Antibody mutations at the surface of a CdiI immunity protein

The target was a CdiI immunity protein domain-containing protein from Streptomycetaceae. Its binding site lay mostly on loops, with a small contribution from strands, and mixed aromatic residues and prolines with charged side chains.

Target sequence: MRGCDVPYHLRFFFEYGVDHTPLWPGPPAAPDVDSPYGSPCELERLPISPAIRAELERLCAWYQSSLDWDYPPDPSPWPAEQWELFGQQADAVLETLRHELGDGWVVMDLRKPS

Starting antibody Fv: VH: QVQLQESGPGLVKPSETLSLTCTVSGFSEKFASGHWVRQAPGKGLEWLGVILPDGRTFYNTPFTSRLTISVDTSKNQFSLKLSSVTAADTAVYYCARGLQFTLDHWGQGTLVTVSS VL: EIVLTQSPDFQSVTPKEKVTITCRASQSVSSDLHWYQQKPDQSPKLLIKHASYLESGIPSRFSGSGSGTDFTLTINSLEAEDAATYYCQQSHYRNWTFGQGTKLEIK

In silico complex, binder last:
Amino acid sequence: MRGCDVPYHLRFFFEYGVDHTPLWPGPPAAPDVDSPYGSPCELERLPISPAIRAELERLCAWYQSSLDWDYPPDPSPWPAEQWELFGQQADAVLETLRHELGDGWVVMDLRKPS
Amino acid sequence: QVQLQESGPGLVKPSETLSLTCTVSGFSEKFASGHWVRQAPGKGLEWLGVILPDGRTFYNTPFTSRLTISVDTSKNQFSLKLSSVTAADTAVYYCARGLQFTLDHWGQGTLVTVSS
Amino acid sequence: EIVLTQSPDFQSVTPKEKVTITCRASQSVSSDLHWYQQKPDQSPKLLIKHASYLESGIPSRFSGSGSGTDFTLTINSLEAEDAATYYCQQSHYRNWTFGQGTKLEIK
Repeated sequence: MRGCDVPYHLRFFFEYGVDHTPLWPGPPAAPDVDSPYGSPCELERLPISPAIRAELERLCAWYQSSLDWDYPPDPSPWPAEQWELFGQQADAVLETLRHELGDGWVVMDLRKPS
Repeated sequence: QVQLQESGPGLVKPSETLSLTCTVSGFSEKFASGHWVRQAPGKGLEWLGVILPDGRTFYNTPFTSRLTISVDTSKNQFSLKLSSVTAADTAVYYCARGLQFTLDHWGQGTLVTVSS
Repeated sequence: EIVLTQSPDFQSVTPKEKVTITCRASQSVSSDLHWYQQKPDQSPKLLIKHASYLESGIPSRFSGSGSGTDFTLTINSLEAEDAATYYCQQSHYRNWTFGQGTKLEIK
């Protein structure tokens, strides 16, 4: 049984215009989570391998292409199979991320809840 | 704590440009989208447009020729300009923070009247 | 453009009753449908996100359901402070749209 420490929380979701990290400081609210800047977590500050960092960065950059930045069509230019492939790779990295971070961390999957 | 506040003239003459500023605190516009929504007196909500964290903008189709949304990250502000206004543009104008596809925090709104 | 049609436009209701408001999209918006409450002379407030997820700080008497084109907001045991106009909003397509609103008044 772990001691009195409460694990750090991270929120996992992708955001258009944020192309380098999908991890956000999460509640239970620590004072630094409510910072004036509401900043996402810099991946280099987390105790994770360079391989996981690179994969998270790759997925964030890839996510940006799901919106046509030059003449954004309705709907997304991604077909359903590309959304499925992205989702599968995001699921895989989330699983590995949770394993690498260990019991000191809780990663809350807050991608589109449906 | 996230707060948004609209400011700007409450009266604008027809054919002129409506200009509003949203001042934000408790988050940085660098990491969240800024939205404008309006509501004509006694009517529903109308989404006007958004500025993304990277500075790109998208406008509701009827406004693409008249609307400009911009950001000043050094002041943590984003702004709306709507050109060539008519009485139909009389409304309460709201700014709002967008995150995860929702408008989770709103300003209090400011009434802008277009009248001679 | 995605049109969201709410029903009813207006409803006069008795406290403690269950209230159901519907929102129908002109084409599928998946679960990218959100609900807002606007009390008289106030800004809108986010209630339900992504069809069914309650925003932090919103009373548990509010709930949402649906996917695709048909969505429902439910107030289970209405309170007097719930007198407001309720709006649905879709974010599935980049050109976000709101429903026309449903006004609830307390008898």

All structures here were modeled, and every binding outcome was predicted from them rather than measured. Numbering runs sequentially along each chain.

At the start, heavy Leu99 and Gln100 in CDR-H3 met target Phe13 and Glu15, while CDR-H2 lay against target Gly17, Val18 and Trp69. Light Asp32 formed a salt bridge with target Lys112. Each candidate was made from, and compared with, the best design so far, called the parent.

Candidate 1. Heavy S28A/L52N was predicted to bind more weakly. In the parent, heavy Ser28 had no steady contact, whereas heavy Leu52 rested against target Trp69. The variant could not be placed reliably, but putting a polar amide beside the tryptophan ring seemed the likelier cost.

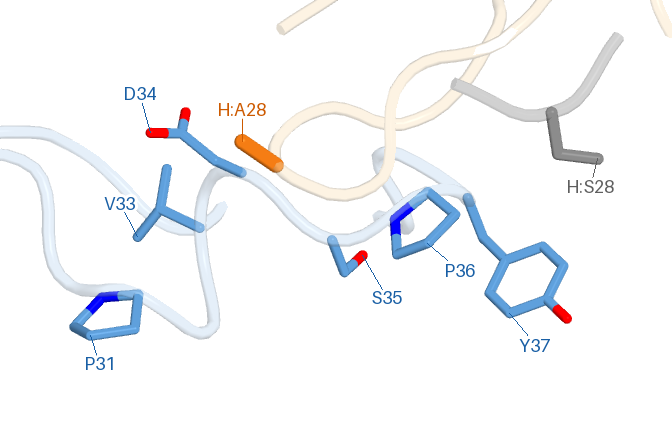
Heavy S28A is overlaid on the parent's pose near target Asp34 to Tyr37, with the old side chain gray, the new one orange and target residues blue. Throughout, dashed lines are the polar contacts of just the one model drawn; the text goes by what most predictions agree on, which may be fewer bonds.

Candidate 2. With heavy R56M/light Y93K, computed binding went down sharply. Heavy Arg56 had lain against target Trp69, and light Tyr93 against target Asp74. Although lysine could in principle pair with that aspartate, no dependable pose emerged, and the loss could not be assigned to either mutation.

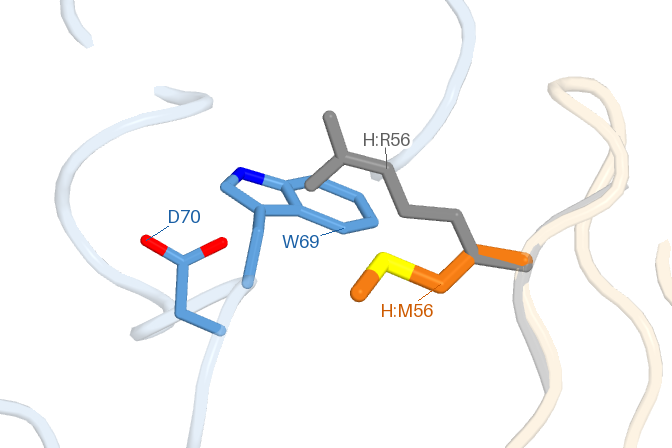
Heavy R56M is overlaid on the parent's pose beside target Trp69 and Asp70.

Candidate 3. Heavy Q100M was expected to hurt greatly. The glutamine had contacted target Phe13 and hydrogen-bonded to the backbone of target Leu110, while its own backbone bonded to target Glu15. The variant's placement was uncertain. Methionine is similar in size but lacks the amide, suggesting that this position needed hydrogen bonding as well as bulk.

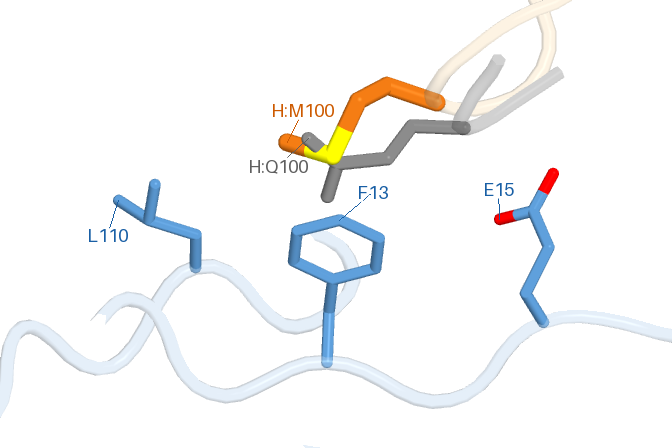
Heavy Q100M is overlaid on the parent's pose among target Phe13, Glu15 and Leu110.

Candidate 4. Heavy S28L left computed binding about the same. Serine had made no steady contact, and leucine only grazed target Ser39, probably burying too little surface to matter. The parent was kept.

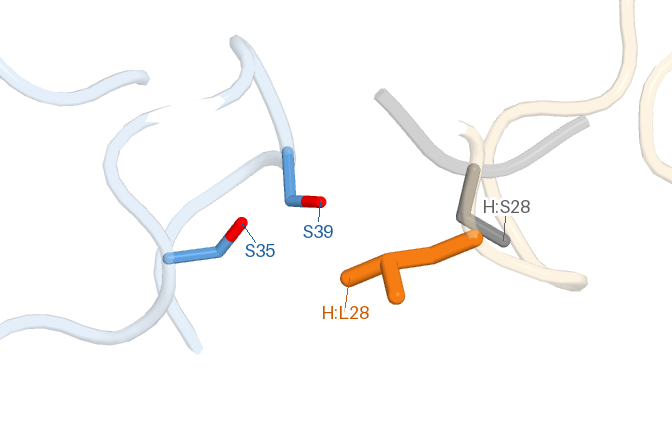
Heavy S28L appears near target Ser35 and Ser39, with the parent overlaid on the new pose.

Candidate 5. Heavy G26F/F58T was predicted to bind about as tightly as the parent. Heavy Gly26 had skimmed target Asp34, Ser35 and Pro36; in a shifted pose, phenylalanine settled against target Tyr37. Heavy Thr58 kept the former ring's contact with target Pro72 but lost Trp69. Gain and loss may have cancelled, and neither mutation was retained.

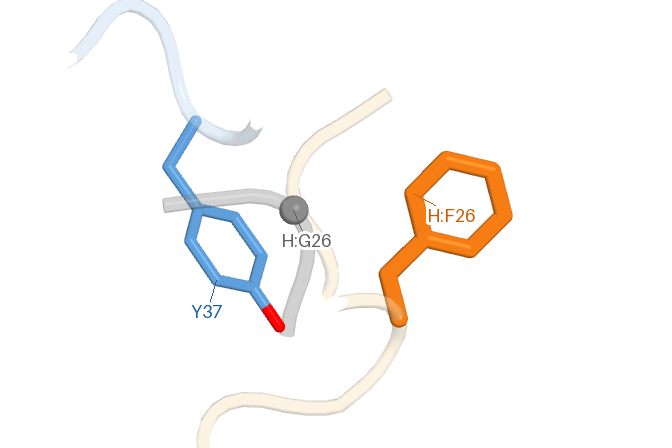
Heavy G26F appears beside target Tyr37, with the parent overlaid on the new pose.

Candidate 6. With heavy A32Y/D54K, computed binding went up. Where alanine had made no steady contact, heavy Tyr32 reached target Trp24 and hydrogen-bonded to the backbone of target Gly38. Heavy Asp54 had touched target Gly17, whereas lysine formed a salt bridge with target Asp19. Filling space, complementing an acidic loop or both may have outweighed heavy Phe58 losing contact with target Trp69. This became the parent.

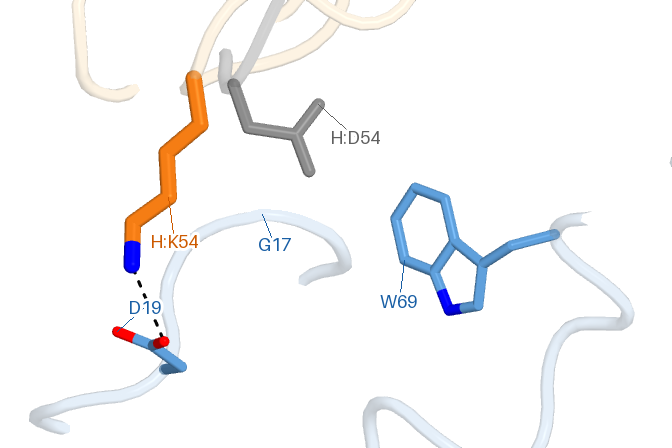
Heavy D54K is shown with target Gly17, Asp19 and Trp69.

Candidate 7. Heavy F101D was expected to help. It exchanged a ring contact with target Tyr16 for a salt bridge to target Lys112. Heavy Gln100 also gained contact with that lysine, and light Tyr93 with target Pro75, although heavy Leu99 left target Trp24. Charge pairing apparently suited this spot better than aromatic packing, and the mutation was carried forward.

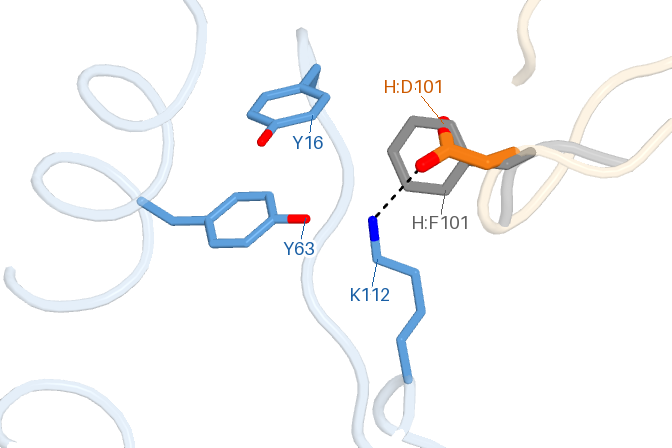
Heavy F101D is shown with target Tyr16, Tyr63 and Lys112.

Candidate 8. Computed binding went down with heavy Y32P/R56P. Heavy Pro32 lost the tyrosine's contacts with target Trp24 and Gly38. Heavy Pro56 lay against target Trp69 and Pro72 but lacked the arginine's hydrogen bond to the Trp69 backbone. The pose shifted, and heavy Phe31 left target Ser39 and Pro40. Proline cannot donate hydrogen bonds and restricts the backbone, so either loop may have suffered.

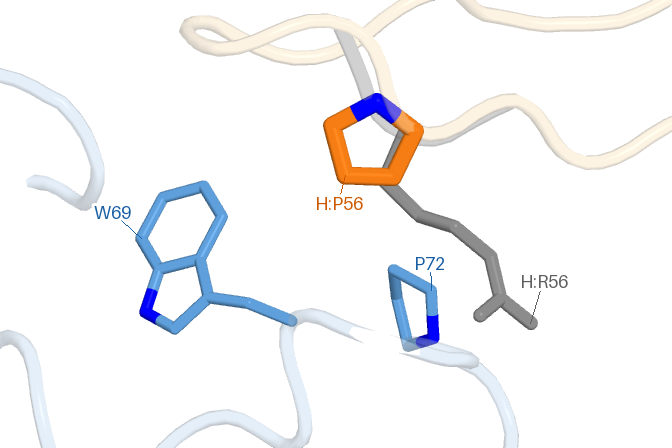
Heavy R56P appears beside target Trp69 and Pro72, with the parent overlaid on the new pose.

Candidate 9. Heavy F27N/Q100Y was predicted to bind much more weakly. Heavy Phe27 had only brushed target Tyr37, but heavy Gln100 had hydrogen-bonded to target Glu15 and the backbones of Phe14 and Lys112. The model gave no trustworthy placement. Given candidate 3, replacing the glutamine was the more plausible cause.

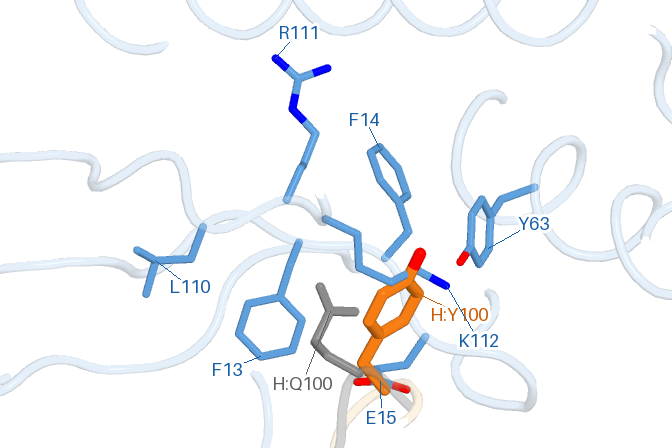
Heavy Q100Y is overlaid on the parent's pose near target Phe13, Phe14, Glu15 and Lys112.

Candidate 10. Heavy E29V/light N95L was predicted to bind much more tightly. Light Asn95 had scarcely reached target Pro73, whereas leucine packed against it, a good match for proline's nonpolar ring. Heavy position 29 made no steady contact before or after, yet nearby heavy Phe31 exchanged target Ser39 for His20, and heavy Tyr32 moved its hydrogen bond from target Gly38 to Ser39. Valine may have reshaped CDR-H1, but neither mutation was tested alone. Both entered the parent.

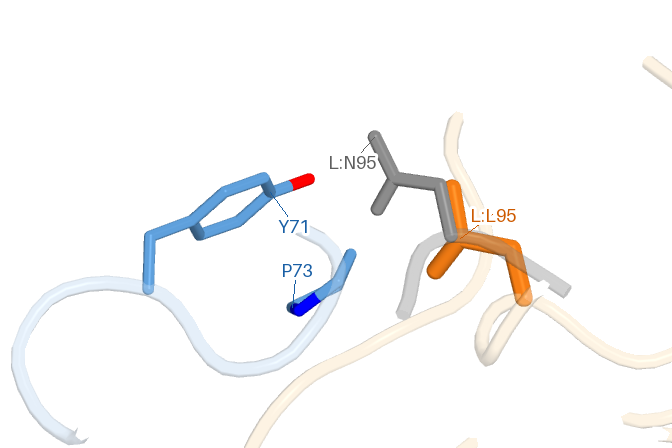
Light N95L is shown with target Tyr71 and Pro73.

Candidate 11. Heavy L99N/H105R was expected to hurt substantially. Heavy Leu99 had nestled against target Phe13 and Glu15 and was again touching Trp24; asparagine only grazed the first two. Heavy position 105 had no steady contact in either form. The pose shifted, and heavy Tyr32 lost target Ser39. A polar side chain probably served this aromatic patch poorly.

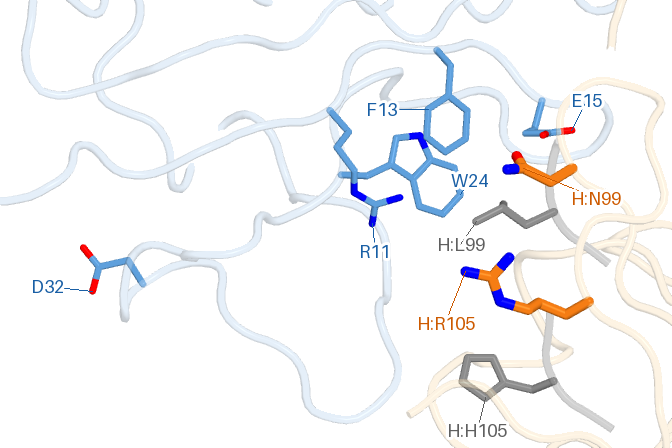
Heavy L99N/H105R is shown with target Arg11, Phe13, Glu15, Trp24 and Asp32.

Candidate 12. Computed binding went down steeply with heavy L99W/light S56E. Tryptophan kept target Phe13 and reached Arg11, but gave up Glu15 and Trp24, while heavy Tyr32 again lost target Ser39. Light position 56 lost only a glancing contact with target Pro27. The large ring may have fitted badly, though the added charge could also have contributed.

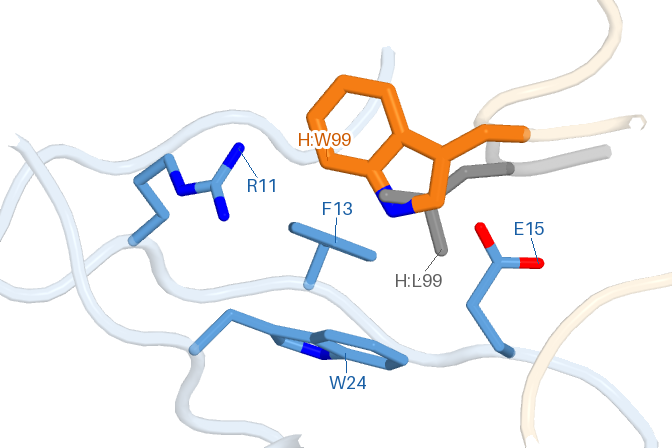
Heavy L99W is shown with target Arg11, Phe13, Glu15 and Trp24.

Candidate 13. Heavy Y32Q/L99I was expected to hurt. Heavy Gln32 retained target Trp24 but lost Ser39, and heavy Ile99 retained target Phe13 but lost Glu15 and Trp24. A salt bridge between heavy Arg97 and target Asp32 also disappeared. Isoleucine branches closer to the backbone than leucine, so shape may have mattered, although its effect could not be separated from losing the tyrosine.

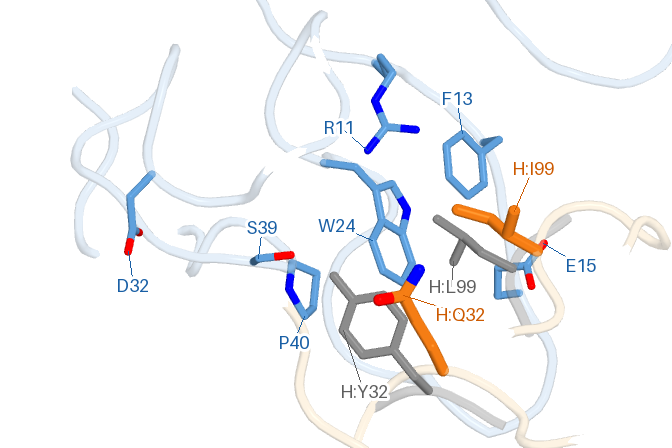
Heavy Y32Q/L99I is shown with target Phe13, Glu15, Trp24, Asp32 and Ser39.

Candidate 14. For heavy F58L/R97G, computed binding went far down. Heavy Leu58 preserved the contacts with target Pro72 and Pro73, but glycine removed heavy Arg97's salt bridge to target Asp32. Heavy Tyr32 also lost target Ser39. The missing charge, perhaps with a more flexible CDR-H3, was the likelier explanation.

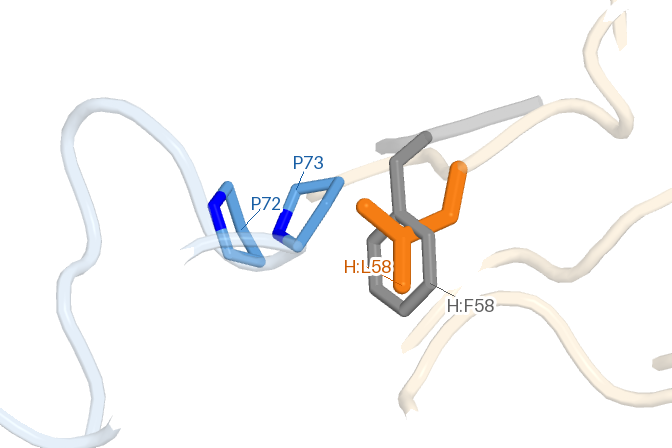
Heavy F58L is shown with target Pro72 and Pro73.

Candidate 15. Heavy P53Q/Q100V was predicted to bind far more weakly. The antibody adopted a different pose, with heavy position 53 moving from target Gly17 and Val18 to Trp69. Heavy Val100 lost the glutamine's contacts with target Phe13, Glu15 and Leu110, and merely skimmed Tyr16, Leu67, Pro72 and Pro73. This again suggested a need for the amide at heavy position 100, though losing the proline may have added to the cost.

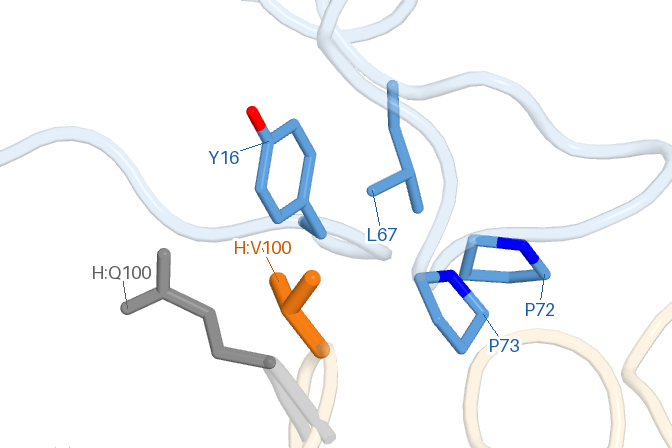
Heavy Q100V appears near target Tyr16, Leu67, Pro72 and Pro73, with the parent overlaid on the new pose.

Candidate 16. With heavy L52Y, computed binding went down. Tyrosine kept leucine's contact with target Trp69 and added Tyr16, but the pose shifted, separating heavy Tyr32 from target Ser39 and heavy Pro53 from target Val18. The larger side chain apparently cost more elsewhere than it gained locally, so the parent stood.

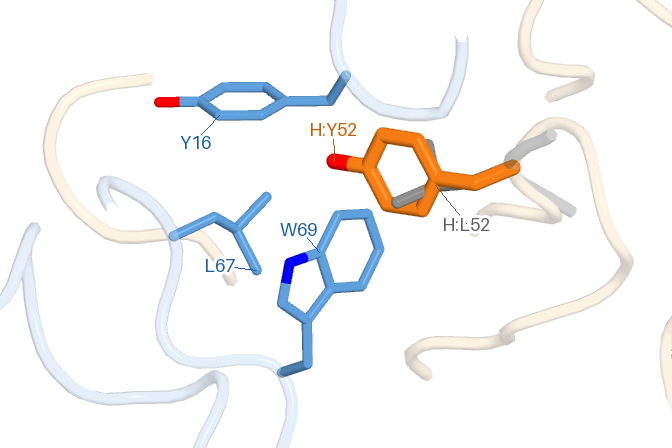
Heavy L52Y is shown with target Tyr16, Leu67 and Trp69.

The best design overall was candidate 10, carrying heavy E29V/A32Y/D54K/F101D and light N95L. It was predicted to bind much more tightly than the start, with a confidently modeled interface.

Final sequence: VH: QVQLQESGPGLVKPSETLSLTCTVSGFSVKFYSGHWVRQAPGKGLEWLGVILPKGRTFYNTPFTSRLTISVDTSKNQFSLKLSSVTAADTAVYYCARGLQDTLDHWGQGTLVTVSS VL: EIVLTQSPDFQSVTPKEKVTITCRASQSVSSDLHWYQQKPDQSPKLLIKHASYLESGIPSRFSGSGSGTDFTLTINSLEAEDAATYYCQQSHYRLWTFGQGTKLEIK

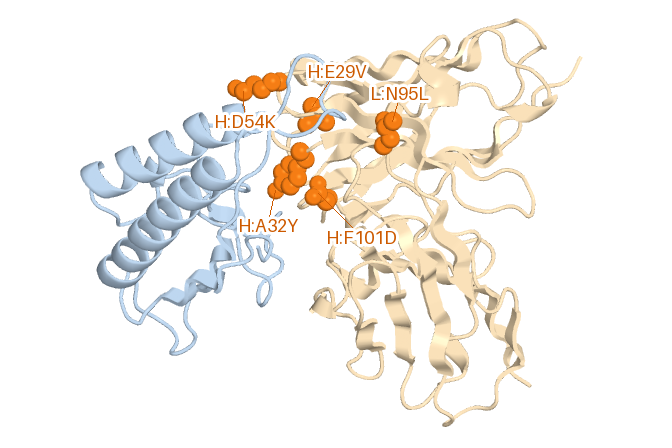
The final complex shows the target in pale blue and the antibody in pale orange, with side chains that differ from the start as orange spheres.

Against this target, the predictions favored a CDR-H3 with glutamine at heavy 100 for hydrogen bonding, leucine at heavy 99 against target Phe13 and Trp24, and arginine at heavy 97 opposite target Asp32. They also preferred aspartate to phenylalanine at heavy 101, although its salt bridge to target Lys112 was not among the final contacts, where light Asp32 still paired with that lysine.

Around this core, they favored tyrosine at heavy 32 for target Trp24 and Ser39, a positive charge at heavy 54 for target Asp19, leucine at light 95 for target Pro73, and valine at heavy 29, all introduced in paired mutations. Target Trp69 appeared best served by a medium-sized nonpolar residue at heavy 52 and a hydrogen-bonding arginine at heavy 56. The predictions argued against replacing heavy Gln100, altering the size, shape or polarity of heavy Leu99, enlarging heavy Leu52, or trading hydrogen-bonding residues for proline.